A nanobody against Immunity protein 22

The starting design was a nanobody (VHH) modelled against Immunity protein 22 of a polymorphic toxin system from Flavobacteriaceae. It sat on a surface made mostly of loops and touched it with all three of its CDRs. Every structure and outcome described here came from computational prediction, and none was measured.

Target sequence: MDELHLWVGIFSGTEEEFHQLFDLTSFYNSQEGEDFERCGFCKYLNKNSYDNDFIGHVYIENDLQKLLDGLPSDQLTKDVLKYCKNNKLTNPNAMLYYGDEWLDGDSLAKEFEGLKYIGTFDWE

Starting nanobody: QLQLVESGGGLVQAGGSMRLSCAASRNIIDYYLGWHRQAPGKQRELVAKIIDEKITYADSVKGRFTISRDNTKNTVYLQMNSLKVEDTAVYYCAAYDKWDGDEYWGQGTQVTVSS

Co-folded model of the target and the binder:
Amino acid sequence: MDELHLWVGIFSGTEEEFHQLFDLTSFYNSQEGEDFERCGFCKYLNKNSYDNDFIGHVYIENDLQKLLDGLPSDQLTKDVLKYCKNNKLTNPNAMLYYGDEWLDGDSLAKEFEGLKYIGTFDWE
Amino acid sequence: QLQLVESGGGLVQAGGSMRLSCAASRNIIDYYLGWHRQAPGKQRELVAKIIDEKITYADSVKGRFTISRDNTKNTVYLQMNSLKVEDTAVYYCAAYDKWDGDEYWGQGTQVTVSS
């Protein structure tokens, strides 16, 4: 039912730095109307926040199957693995998925921190 | 807290037209807006949405329904033409805060299309 947006690629930083891109602590600690430092993913979306209940972000080096096993279903893992092979994405170390009906994939930059936006998929 | 109240539903004959309105309790300029519907025994489905300047319609209503907004009246509209029995559903107005990601829903208005 919900559209699942997906990114996969090579993040050049550490695992900790990758997951820090999604940290909403500054947003939650800010008061109404105050300036705060938006997280990296928030800046990419040009938003103050995102729904943390519908996101997954996985960092695993040198094992594409294990990286994609972090997706919410086995069928989705198979579909995305086929996409990676067909598009020569052979050694990614990072993957991100985000479910949001209100996110317009056509307006997104094609790359976020080394991850390529590969489009929308069904949650299954 | 944004409150949304739908109006304009009712009984209409197939082939007819109807306009739904959704009144918002405050300024809607920073919101993405949309209409969803739920037929008995079915999952709620998207009908139409406005994301900034982009409007999207479900295939089943494309060409027959038009979503619009009036920011000066804090109101969202759904113009429904060439209505079919299959359009019978409860119609919900939805708003999404484009900055903070909060989502708000109205309580819905019934549309019944008779043959």

Residues are numbered sequentially along each chain, without an antibody numbering scheme. Much of the interface gathered around target W102: binder Y32, K49, I51, A94 and Y96 lay against it, and binder E103 hydrogen-bonded to it. Among the acidic residues nearby, target D100 took a hydrogen bond from binder Y96, target E101 bonded to binder H36 and K49, and target D104 and D106 paired with binder K54. In CDR3, binder K98, W99 and D100 ran along the target loop from N46 to S49, with the aspartate also reaching target F27. Each design below was made from the running best and compared with it.

D100N, in the binder's CDR3, left predicted affinity about the same. Like the aspartate, the asparagine rested against target F27 and hydrogen-bonded to target N48. The two side chains are close in shape and both can accept hydrogen bonds, so the negative charge appeared to matter little. The starting design remained the running best.

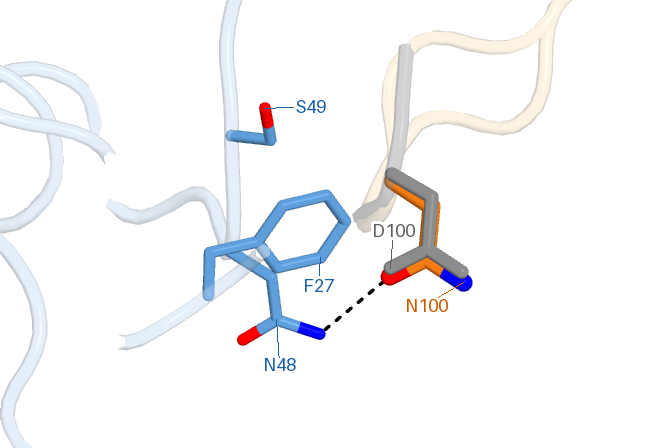
Binder mutation D100N, with the old side chain in gray, the new one in orange, and target F27, N48 and S49 in blue. Dashes in these pictures mark polar contacts in a single prediction; the description keeps to bonds found in a majority of the models.

W99D, one position earlier, made the modelled interaction far weaker. The tryptophan had leaned on target N46 while its backbone bonded to the backbone of target N48 and S49. With aspartate, the nanobody could not be placed with confidence. Aspartate has the same backbone groups, which suggests that the large ring was needed to cover the target surface or hold CDR3 in shape.

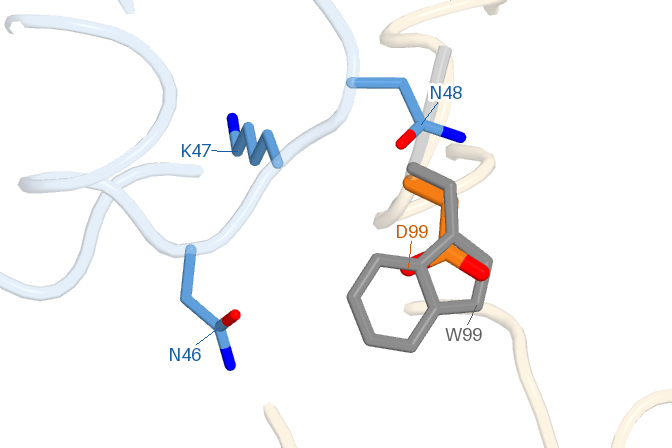
Binder mutation W99D beside target N46, K47 and N48.

With Y96W in CDR3, the design ranked far lower. The tyrosine had hydrogen-bonded to target D100 and pressed against target W102, and no reliable complex emerged for its replacement. Tryptophan lacks the hydroxyl and is wider, so it may have lost the polar contact while crowding the space beside the target's own tryptophan.

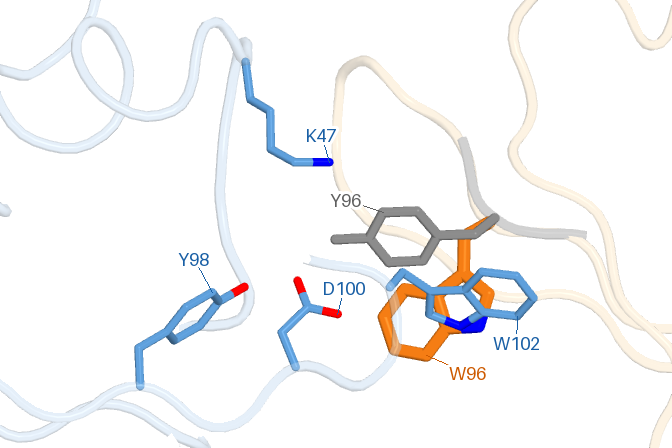
Binder mutation Y96W laid onto the earlier design's pose, with target K47, Y98, D100 and W102.

K54H, in CDR2, decreased predicted affinity sharply. The lysine had lain along target D104 and formed salt bridges with both D104 and D106, whereas the histidine design had no dependable binding geometry. Histidine is shorter and mostly uncharged at neutral pH, probably a poor substitute for a flexible cation next to these carboxylates.

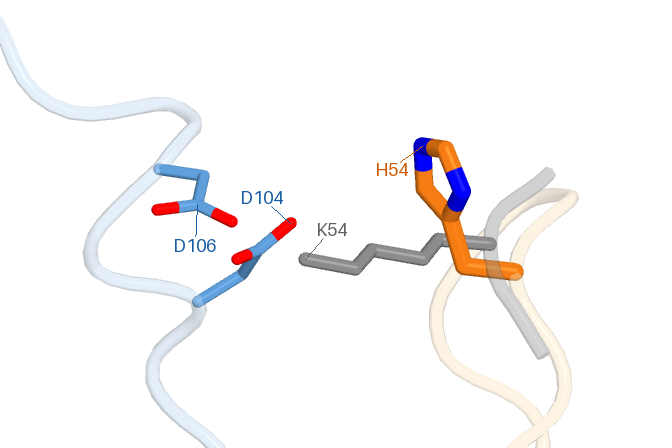
Binder mutation K54H with target D104 and D106.

K49I, also in CDR2, was expected to hurt badly. This lysine had donated a hydrogen bond to the backbone of target E101 and touched target W102. After the mutation, the binder's position was uncertain. Isoleucine offers hydrocarbon surface, but it branches near the backbone and has no side-chain donor, so it likely could not reproduce lysine's narrow reach and polar tip.

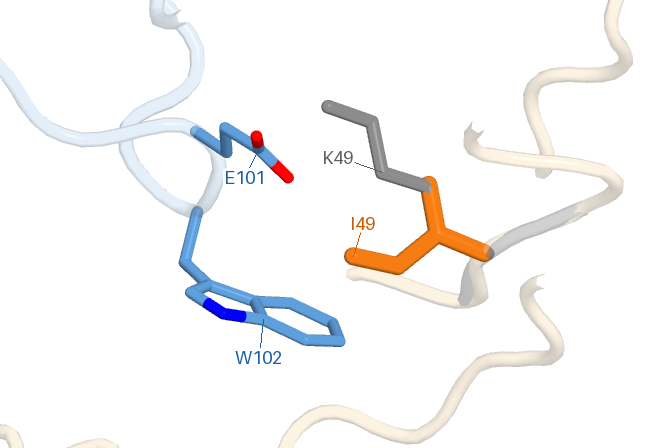
Binder mutation K49I overlaid on the earlier design's pose, near target E101 and W102.

W99N, back in CDR3, ranked far below the running best. The tryptophan's contacts with target N46, N48 and S49 gave way to an arrangement too uncertain to interpret. Because neutral asparagine fared poorly as aspartate had, charge alone could not explain both results. Loss of the broad aromatic side chain was the more likely common cause.

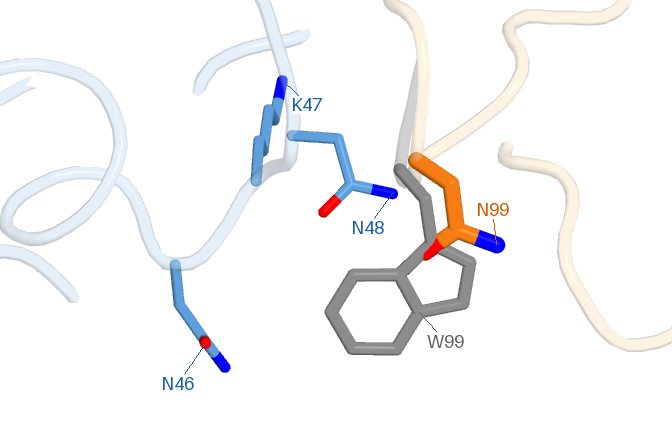
Binder mutation W99N next to target N46, K47 and N48.

In CDR1, Y32F made no appreciable difference to the modelled interaction. Phenylalanine lay against target W102 as tyrosine had, implying that the ring did the work in this design and the hydroxyl added little. The mutation was not carried forward.

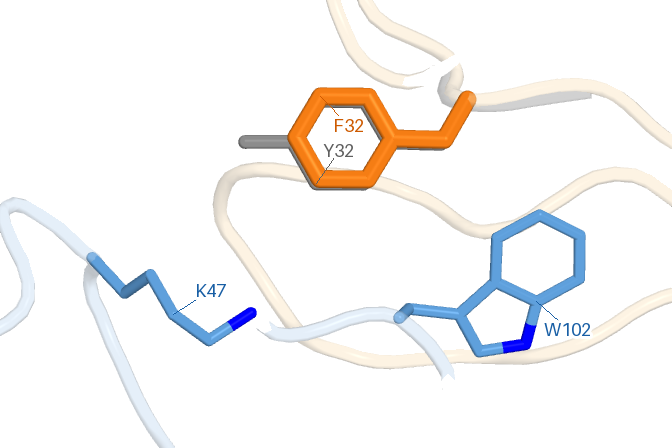
Binder mutation Y32F with target K47 and W102.

G101A, in CDR3, increased predicted affinity. The glycine had made no consistent contact with the target, while the alanine's methyl group met target Y50. Elsewhere, binder K54 stopped packing against target D104 but kept its salt bridges. The added nonpolar contact plausibly explained the gain, and alanine may also have restrained the loop. This design became the running best.

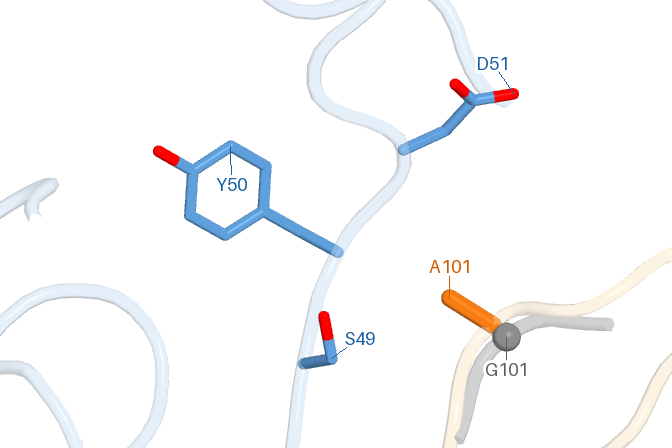
Binder mutation G101A alongside target S49, Y50 and D51.

D100N, now tried beside binder A101, ranked about level with the running best. Either residue touched target F27 and hydrogen-bonded to target N48. The neighboring alanine had apparently created no preference between acid and amide, and the aspartate stayed.

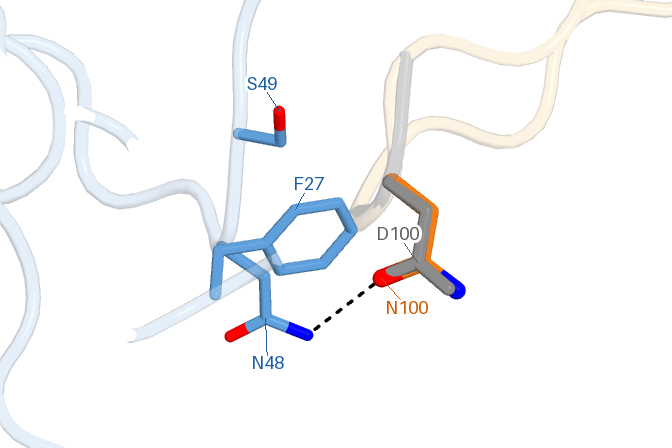
Binder mutation D100N with target F27, N48 and S49.

Y32R in CDR1 weakened the modelled interaction greatly. The tyrosine ring had rested on target W102, and the arginine design yielded no trustworthy placement. Since phenylalanine had been tolerated, this position seemed to need a flat, nonpolar face, which a flexible cation supplied poorly even with acidic target residues in the neighborhood.

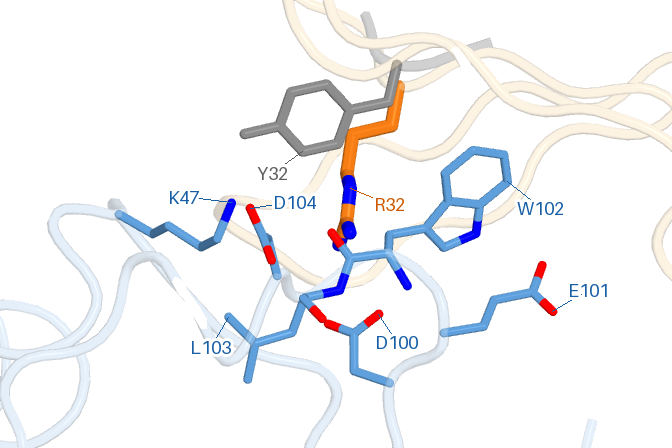
Binder mutation Y32R laid onto the earlier design's pose, with target K47 and D100 through D104.

Under I51W in CDR2, predicted affinity fell steeply. Isoleucine had fitted against target W102, but with tryptophan the prediction did not settle on a convincing complex. Both residues are hydrophobic, so the likely problem was size and shape: a bulky double ring may not fit where a compact side chain does.

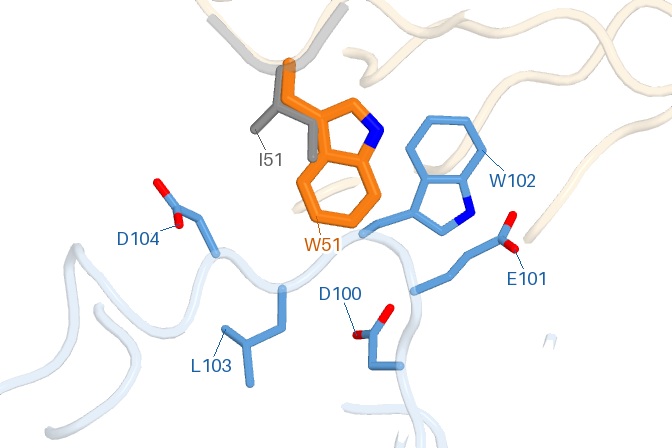
Binder mutation I51W superimposed on the earlier design's pose, with target D100 through D104.

K98R, in CDR3, made the modelled interaction stronger. Arginine kept the hydrogen bond from its backbone to target K47, and binder Y96 gained a hydrogen bond to that same lysine. The mutated residue's own contacts did not explain the improvement, though a small adjustment of the loop might have. K98R joined G101A in the running best.

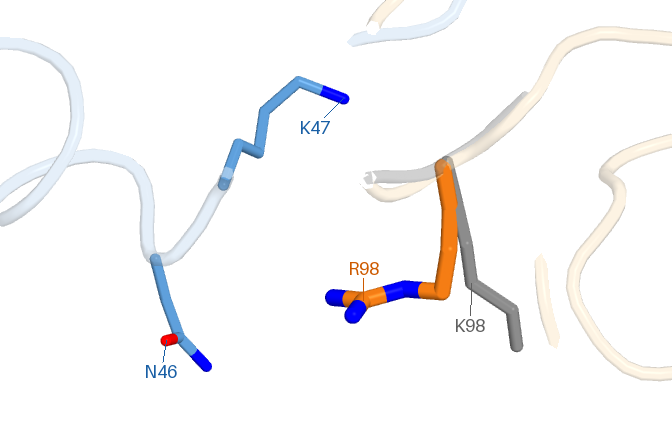
Binder mutation K98R near target N46 and K47.

The design carrying K49Y in CDR2 ranked much lower. Lysine had bonded to the backbone of target E101 and lain against target W102, and no clear binding mode was found with tyrosine. A hydroxyl can donate a hydrogen bond, so simply having a donor seemed insufficient. Together with K49I, this pointed to a need for a slender, flexible, positively charged side chain.

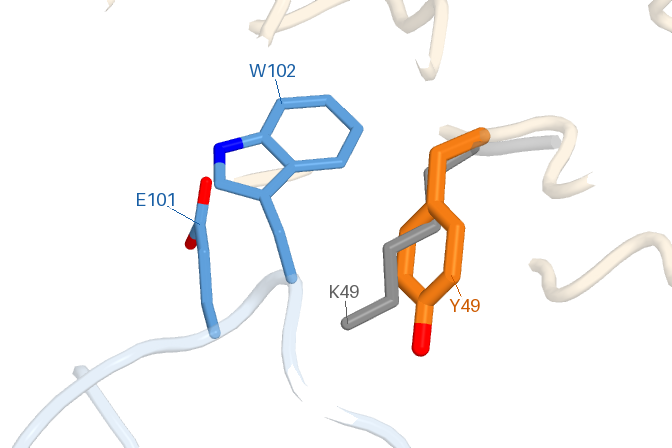
Binder mutation K49Y placed on the earlier design's pose, with target E101 and W102.

D100N, in the CDR3 that now held R98 and A101, was expected neither to help nor to hurt. The contact with target F27 and the hydrogen bond to target N48 persisted, again suggesting that shape and polarity counted for more than charge. The running best kept its aspartate.

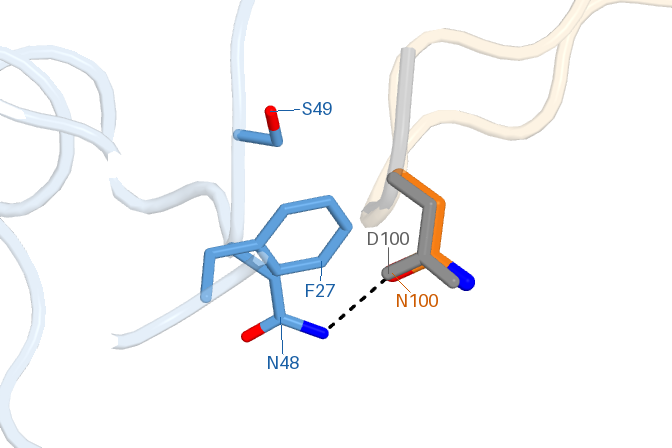
Binder mutation D100N beside target F27, N48 and S49.

With Y96R in CDR3, predicted affinity rose. The tyrosine had by then been hydrogen-bonding to target K47 and D100 and lying against target D100 and W102. Arginine stayed against W102 and formed a salt bridge with target D100. Meanwhile, binder Y32 gained a hydrogen bond to target K47, and binder K49 lost its packing with target W102. Unlike the tryptophan tried here, arginine could probably slip alongside the target ring while offering a complementary charge to the acid. The mutation was carried forward.

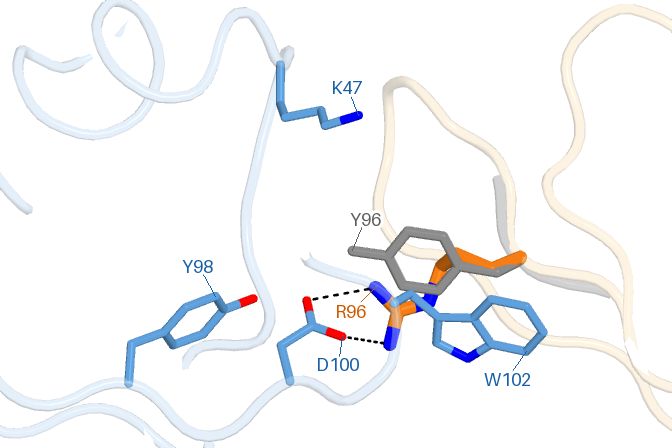
Binder mutation Y96R among target K47, Y98, D100 and W102.

G34S, in CDR1, left the modelled interaction much weaker. Glycine had only grazed target W102, whereas serine packed against it. The added contact did not by itself explain the loss. One possibility is that glycine left room for the target ring to settle, and that even a small polar side chain intruded. The glycine was retained.

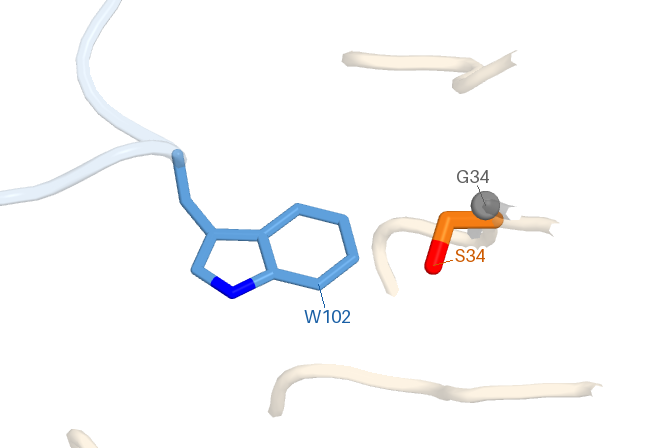
Binder mutation G34S next to target W102.

The best design overall was Y96R/K98R/G101A, which ranked far higher than the start. Its predicted interface was moderately confident, and it placed like charges close together, with binder R98 near target K47 and binder E103 near target E101.

Final nanobody: QLQLVESGGGLVQAGGSMRLSCAASRNIIDYYLGWHRQAPGKQRELVAKIIDEKITYADSVKGRFTISRDNTKNTVYLQMNSLKVEDTAVYYCAARDRWDADEYWGQGTQVTVSS

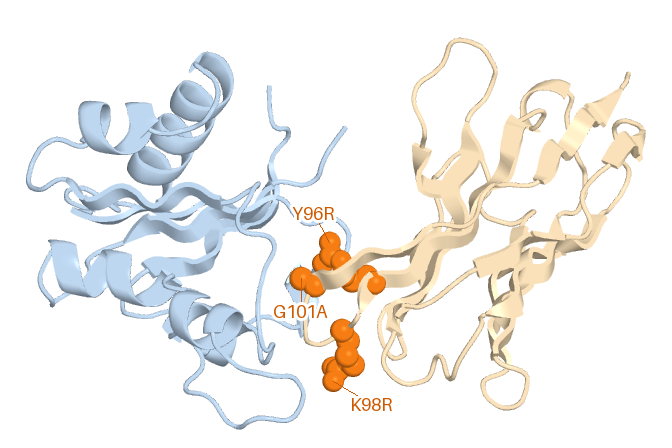
The whole final complex, with the target in pale blue, the binder in pale orange and the side chains of Y96R/K98R/G101A as orange spheres.

Taken together, the predictions favored a close but uncrowded fit around target W102: an aromatic ring at binder position 32, a compact hydrophobic residue at 51 and glycine at 34. For the surrounding acidic stretch they favored long cations, with binder R96 meeting target D100, K49 meeting the backbone of target E101, and K54 meeting target D104 and D106. Binder H36, A94 and E103 also contacted this region but were never varied.

Along the target loop from N46 to Y50, the predictions favored arginine at binder position 98, tryptophan at 99 and alanine at 101, and accepted either aspartate or asparagine at 100. They argued against tryptophan at binder 51 or 96, serine at 34, arginine at 32, small polar residues at 99, and trading the lysines at 49 and 54 for largely uncharged side chains.